Substitutions in a minibinder against TrmO

The target was the bacterial tRNA (N6-threonylcarbamoyladenosine(37)-N6)-methyltransferase TrmO.

Target sequence: MFDVYPIGYVRKLDESRSEIELLPRFSEALKGVDRMEHLLILFWMHRFTPSHRRMMQVHPRGDTTREKLGVFALRSPMRPNPIGVTRVKLIEVRGNRLLVEGLDALDGSPVIDIKSG

Starting binder, the first baseline: GSEFVELLKELREAVEKGITPPVKRVKDENGRPILKVTFSDGTIRRVSYSNPNLATLLLQIMGSLPGDDEDYYPDPEVALEFLNEIIEEASQ

Structure prediction before any mutation:
């Protein structure tokens, strides 16, 4: 069995800012993060359904006059694992909460990983 | 508000005709995020929005990365599905 689990969740604050709240058991992983100017946030695009996740080929730009391409040749959210990846500006670390700018994740999105950016 | 819903309806009409114009998030003259859509007839819509979450969903399904025209989004049926959902939510 292969599992991926959330390390935290997104709370969208306004047009540009979001807060990521880590689950308490991952708080120790934030040591040194406050020194970073940017982070890479990997999040799950959780509103896409199982039928969307089974689409292996799509028309580029939704243009049905074009030949379908495999989703791995594209950045379509239609894919087996709808992982979003966004480089964000780190504004503040407060306990297990990160205030970031530029995260294009939906409110409530599970965060699955954070990397230095 | 109502400009965002009107944009969504224009997008839906285009998609129903088999034309899926790319949607981009850009900044206006004051540095505020807005949506920019360039339709096939050359019309450009620049629309502010008040619900960042709905704008984010729209961008996930119809958006492109800045400076990259190779971003792709779903087939028209999926685009219509999400457009109808966003219009319904934005109209509440």
């Amino acid at each position: 069995m292969f599992d991926v689990y959330p390390i935290g969740y997104v709370r969208k604050l306004d047009e540009s800012r979001s807060e990521i709240e880590l689950l308490p058991r991952f708080s120790e992983a934030l040591k040194g993060v406050d020194r970073m100017e940017h982070l890479l946030i990997l999040f799950w695009m959780h509103r896409f359904t199982p039928s969307h996740r089974r689409m292996m080929q799509v028309h580029p730009r939704g243009d049905t006059t074009r030949e379908k391409l495999g989703v791995f040749a594209l950045r379509s959210p239609m894919r087996p694992n709808p992982i979003g990846v966004t480089r964000v500006k780190l504004i503040e670390v407060r306990g297990n909460r990160l205030l970031v700018e530029g995260l294009d994740a939906l409110d409530g999105s599970p965060v699955i990983d954070i990397k230095s950016g | 508000g109502s400009e965002f819903v009107e944009l969504l309806k224009e997008l839906r009409e285009a998609v129903e005709k088999g034309i899926t114009p790319p949607v981009k998030r850009v900044k206006d003259e004051n540095g505020r995020p807005i949506l920019k859509v360039t339709f096939s007839d050359g019309t450009i819509r620049r629309v502010s929005y008040s619900n960042p979450n709905l704008a984010t969903l729209l961008l996930q399904i119809m958006g492109s990365l800045p400076g990259d025209d190779e971003d792709y989004y779903p087939d028209p049926e999926v685009a219509l599905e999400f457009l109808n959902e966003i219009i319904e939510e934005a109209s509440q």

All structures and effects below come from computational prediction and may not match real binding.

The first design changed binder Asp75, a loop residue resting against target Met55, to Glu. The modelled interaction got stronger, and this became the baseline. Glu75 kept Met55, reached target Val58 and hydrogen-bonded to the backbone and side chain of His59. The extra methylene probably brought the carboxylate within reach.

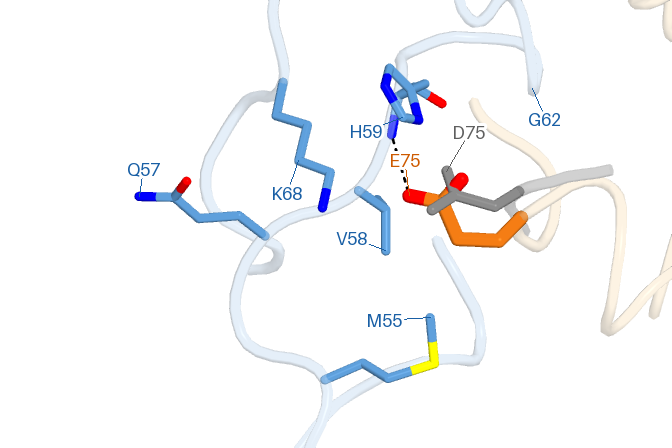
Asp75 to Glu near target Met55, Val58 and His59, with the old side chain gray, the new one orange and target residues blue. These views use one predicted model apiece and draw its polar contacts as dashes; only those that persist from model to model count as bonds in the text.

The second design took Leu65, in the same loop and touching target Arg75, to Lys. Predicted binding was essentially unchanged, and the baseline stayed. Lys65 formed a salt bridge with target Asp104, but binder Tyr72 and Pro76 lost contacts, perhaps cancelling the benefit.

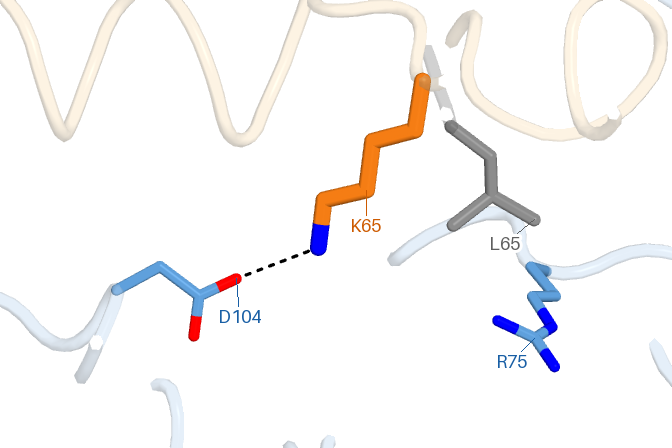
Leu65 to Lys, with target Arg75 and Asp104.

Next, Leu65 to Glu was paired with Tyr72 to Val. The leucine lay against target Arg75, and the tyrosine against Val58, His59, Leu74 and Ser76. The prediction hardly moved, and neither was kept. Both new residues only grazed target Arg75, suggesting that the tyrosine's contacts were dispensable here.

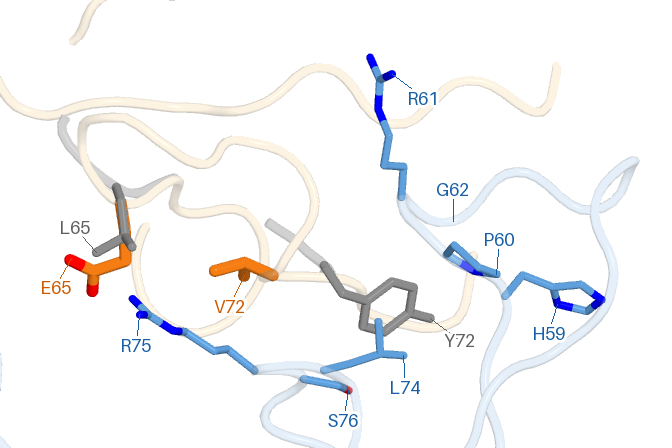
Tyr72 to Val and Leu65 to Glu, with target His59, Leu74, Arg75 and Ser76.

The fourth design combined Leu57 to Phe in the second helix with Phe82 to Ser in the third. Leu57 had met target Leu106, while Phe82 sat against Arg47, Phe48 and His52. The pair gave a predicted loss and was dropped. The binder could not be placed reliably, so new contacts were unknown. Crowding at 57 or the missing ring at 82 could each have disturbed the nonpolar fit.

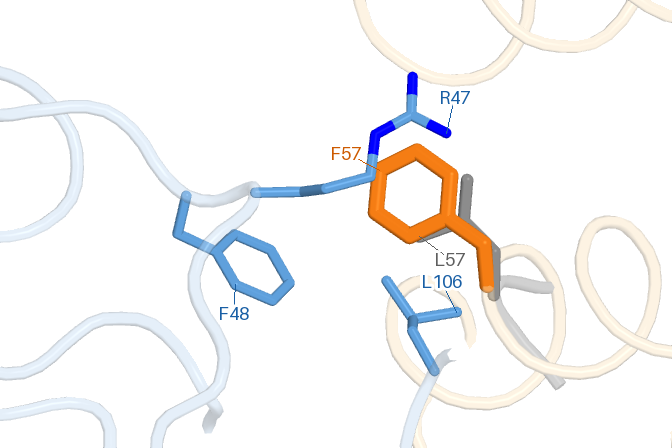
Leu57 to Phe, with target Arg47, Phe48 and Leu106.

Leu57 to Ala then accompanied Pro76 to Ile, replacing the contact with target Leu106 and a third-helix proline beside target Gly62 and Thr64. The modelled interaction got much weaker, and both were discarded. Again the binding position was uncertain. Alanine may have left a cavity, or the helix may have needed proline's rigidity at its start.

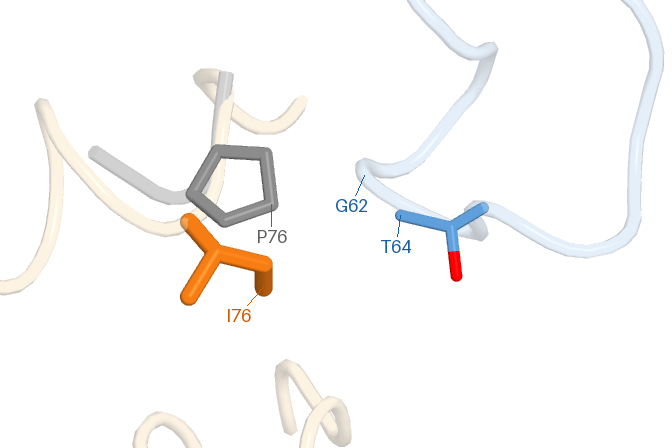
Pro76 to Ile, with target Gly62 and Thr64.

The sixth design, Glu70 to Ile and Glu85 to Gly, altered a loop salt bridge to target Arg66 and a third-helix salt bridge to Arg47. A predicted loss followed, leaving the baseline in place. Ile70 leaned on target Arg75, Gly85 had no consistent partner, and binder Leu65 and Tyr72 lost contacts. The missing charge pairs may have mattered, as may glycine's tendency to loosen helices.

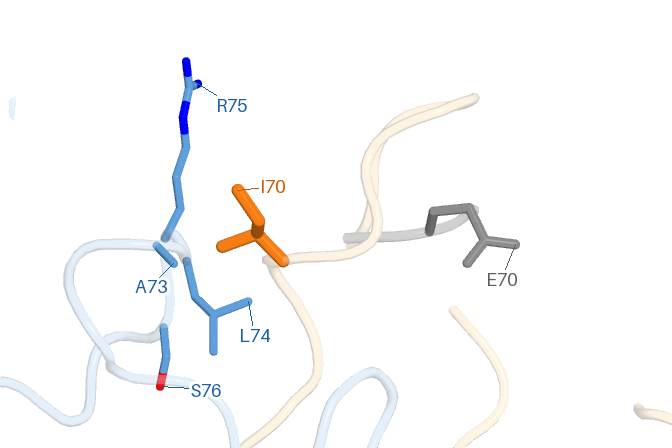
Glu70 to Ile near target Leu74, Arg75 and Ser76, with the old binder overlaid on the new pose.

Arg25 to Trp and Pro74 to Ala came next. Arg25, on the first strand, had hydrogen-bonded to the backbone of target Glu15, and the loop proline touched Met78. Together they produced a large predicted gain and formed the new baseline. Trp25 lay against target Ser16, while Ala74 only brushed Ser76, Pro77 and Met78. Binder Lys27 gained a salt bridge to target Glu101, binder Tyr49 a hydrogen bond to the Glu15 backbone, and binder Gln60 a contact with Phe48. The binder seemed to have settled differently, though neither substitution could be credited alone.

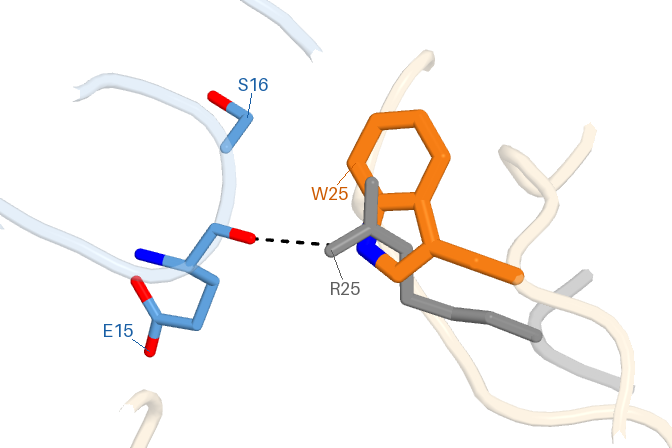
Arg25 to Trp, with target Glu15 and Ser16.

The eighth design made Pro33 to Val on the second strand and Pro52 to Arg in the second helix, where the prolines had touched target Glu15 and Asp14, respectively. The modelled interaction weakened, so neither was retained. Val33 met target Ser16. Arg52 hydrogen-bonded to target Ser18 and the backbones of Asp14, Glu15, Arg17 and Leu103, but approached the positive Lys12. That repulsion, or binder Trp25 leaving target Ser16, may have outweighed the new bonds.

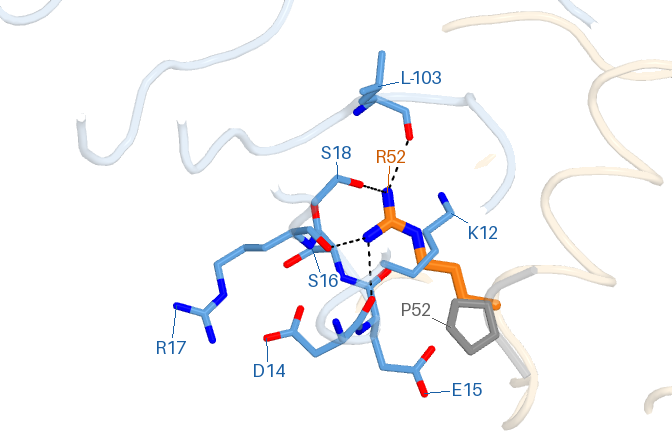
Pro52 to Arg, with target Lys12, Asp14, Glu15, Arg17, Ser18 and Leu103.

Pro33 to Trp was then tried with Leu65 to Lys. The proline touched target Glu15, and the leucine by now only skimmed Arg75 and Asp104. This was a predicted gain, and both entered the baseline. Trp33 covered target Ser16 and hydrogen-bonded to Glu101, while binder Trp25 extended to target Leu103 and Asp104. Lys65 paired with Asp104 and hydrogen-bonded to target Thr86 and the Val85 backbone. Lys65 alone had been neutral, hinting at a role for the broad tryptophan ring, but that was on an earlier baseline.

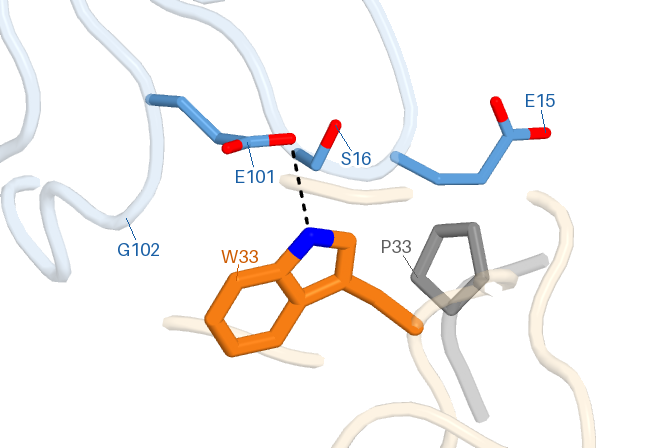
Pro33 to Trp, with target Glu15, Ser16 and Glu101.

The tenth design, Tyr49 to Phe, removed the hydroxyl from a loop residue that touched target Glu15 and hydrogen-bonded to its backbone. The modelled interaction held steady, and Tyr49 stayed. Phe49 still touched Glu15 without the bond, and binder Lys65 lost its salt bridge. Apparently neither link was essential.

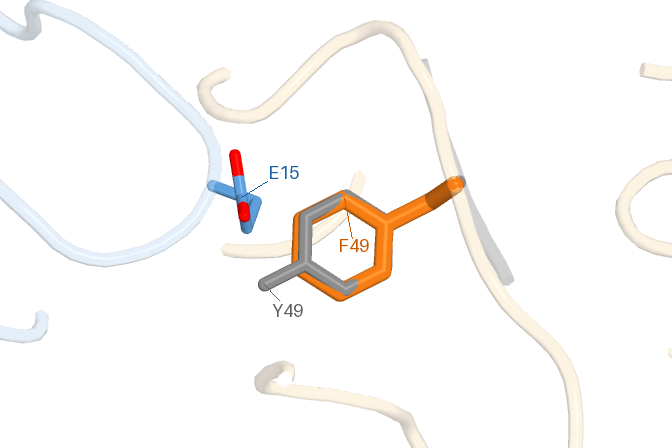
Tyr49 to Phe, with target Glu15.

Lys65 to Arg and Asp71 to Glu followed. Lys65 had engaged target Val85, Thr86 and Asp104, while the loop residue Asp71 touched Leu74 and Arg75 and made backbone bonds to Arg75 and Ser76. With no clear predicted change, the baseline stood. Arg65 kept Thr86 and Asp104, and Glu71 switched to a salt bridge with target Arg61, plausibly an even trade.

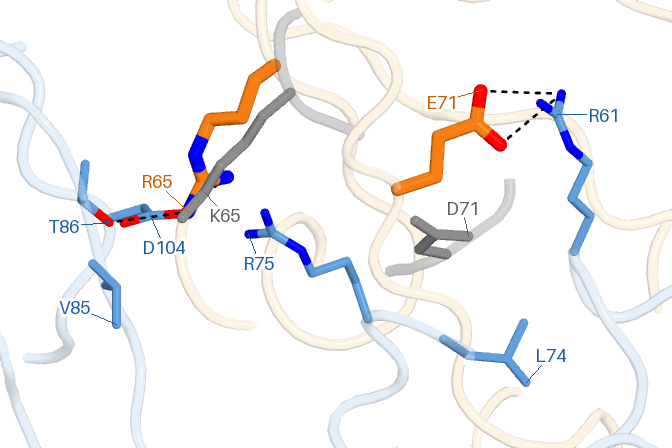
Lys65 to Arg and Asp71 to Glu, with target Arg61, Arg75, Thr86 and Asp104.

In the twelfth design, Thr20 to Leu replaced a loop residue hydrogen-bonded to the backbone of target Gly62, and Pro52 to Phe replaced the contact with Asp14. Predicted binding stayed level, and neither was adopted. Leu20 was only marginally near target Arg61 and Gly62, while Phe52 spread over Leu13, Asp14 and Glu15. The added surface may have offset the lost bond.

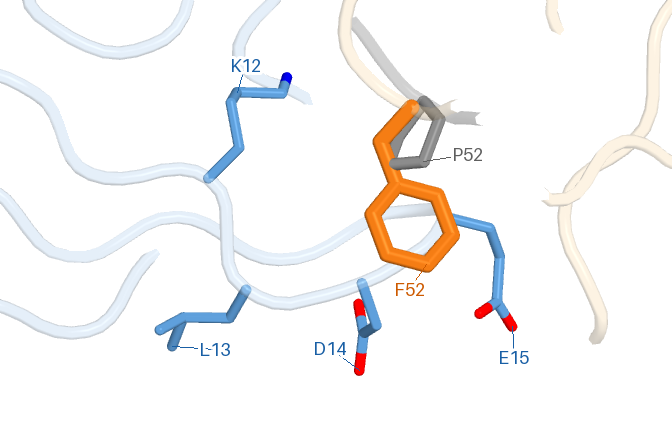
Pro52 to Phe, with target Leu13, Asp14 and Glu15.

Next came Asn53 to Thr and Glu85 to Asp. Asn53, in the second helix, had hydrogen-bonded to the backbone of target Asp107, and Glu85 paired with Arg47. The modelled interaction got weaker, and the pair was set aside. Thr53 merely brushed target Leu106, Asp85 found no lasting partner, and binder Thr56 lost its hydrogen bond to target Lys12. Both replacements were probably too short for the original bonds, though their separate costs were unknown.

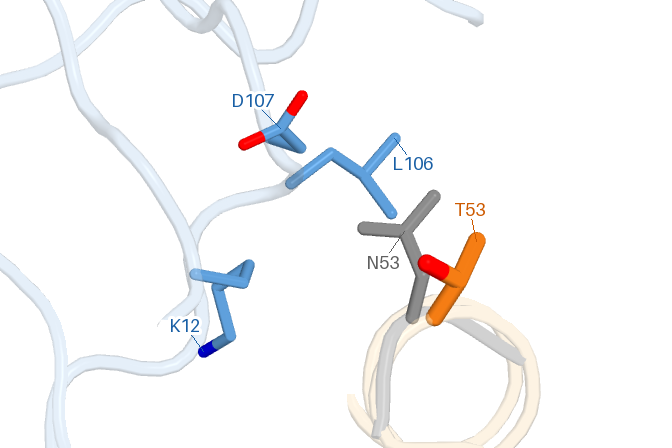
Asn53 to Thr, with target Lys12, Leu106 and Asp107.

The fourteenth design joined Glu70 to Arg with Tyr73 to His. Glu70 had a backbone bond to target Arg61 and a salt bridge to Arg66. Tyr73, in the same loop, touched Arg61 and bonded through its backbone to Ser76. A predicted gain made this the baseline. His73 kept the tyrosine's contacts, and Arg70 lay against target Arg75 despite their like charges. Binder Asp71 gained contacts with target Pro60 and Arg61, so the loop may have been better seated, but the contacts did not clearly explain the result.

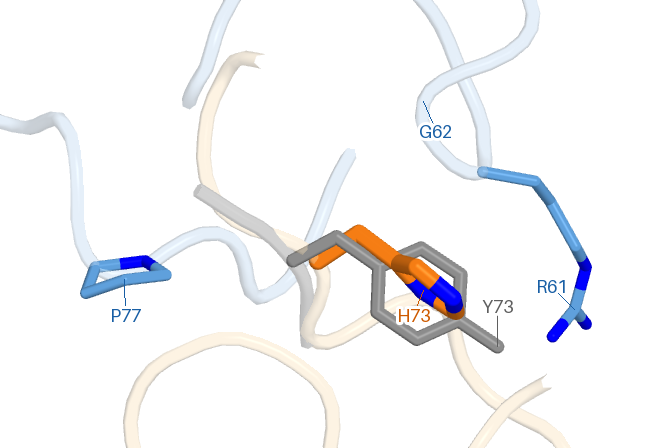
Tyr73 to His, with target Arg61, Gly62 and Pro77.

Thr56 to Arg changed a second-helix residue that hydrogen-bonded to target Lys12 and touched Asp104, Ala105 and Leu106. The prediction was about the same, and Thr56 remained. Arg56 hydrogen-bonded to target Ser18 and the backbones of Asp14, Arg17 and Leu103, but gave up Lys12 and Leu106. The cost of ordering a long, charged side chain may also have absorbed any benefit.

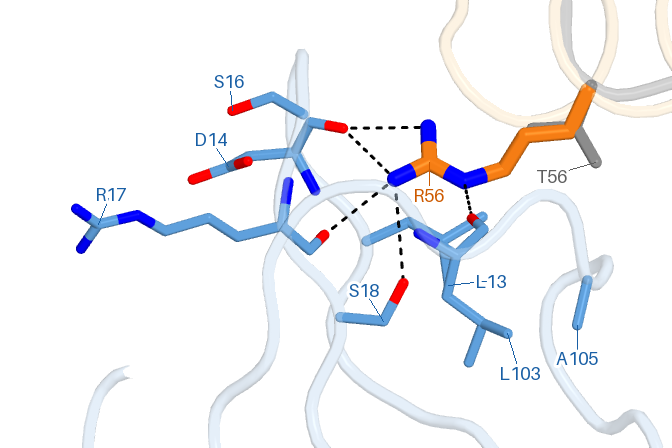
Thr56 to Arg, with target Asp14, Arg17, Ser18, Leu103 and Ala105.

The sixteenth design made Lys65 to Asp and Glu75 to Met. Lys65 had bonded to target Thr86 and Asp104, while Glu75 hydrogen-bonded to His59 and touched Met55, Val58 and Met78. The predicted loss was large, and the baseline was kept. Asp65 had no stable contact, and binder Met75 stayed against target Met55, Val58 and His59 without hydrogen bonds. Since an acidic residue at 65 had been tolerated earlier, the lost His59 bonds were the likelier cause, although this was not isolated.

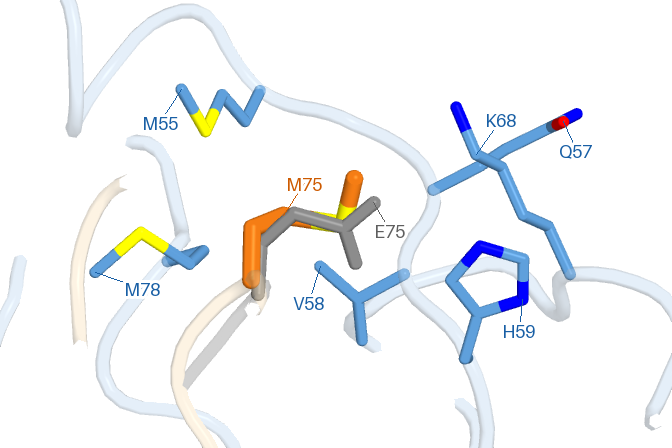
Glu75 to Met, with target Met55, Val58, His59 and Met78.

The best design overall was the fourteenth, a large predicted gain over the start with a confidently modelled interface. It carried Arg25 to Trp, Pro33 to Trp, Leu65 to Lys, Glu70 to Arg, Tyr73 to His, Pro74 to Ala and Asp75 to Glu.

Final sequence: GSEFVELLKELREAVEKGITPPVKWVKDENGRWILKVTFSDGTIRRVSYSNPNLATLLLQIMGSKPGDDRDYHAEPEVALEFLNEIIEEASQ

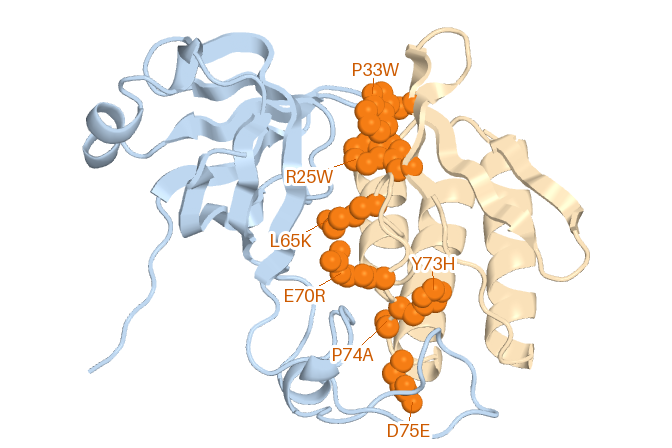
The final complex, with the target pale blue, the binder pale orange and side chains that differ from the start as orange spheres.

Taken together, the predictions favored a binder with Glu75, long and polar enough to hydrogen-bond to target His59, the only gain traced to a single substitution. They favored tryptophans at binder positions 25 and 33 over target Ser16 and the stretch from Glu101 to Asp104, alongside the accompanying Ala74 and Lys65. Arg70 and His73 were favored as a pair in the loop facing target Arg61 and Arg75.

On the evidence of paired substitutions, the predictions also favored keeping nonpolar binder Leu57 and Phe82 against target Leu106 and Phe48, binder Pro76 beside target Gly62, and binder Asn53 and Glu85 long enough to reach target Asp107 and Arg47. Binder positions 49, 56 and 65 tolerated some variation. The changes to avoid were those that shortened the helices' contacting side chains, removed the His59 hydrogen bonds or brought positive charge close to target Lys12. Extra hydrogen bonds alone did not ensure a stronger modelled interaction.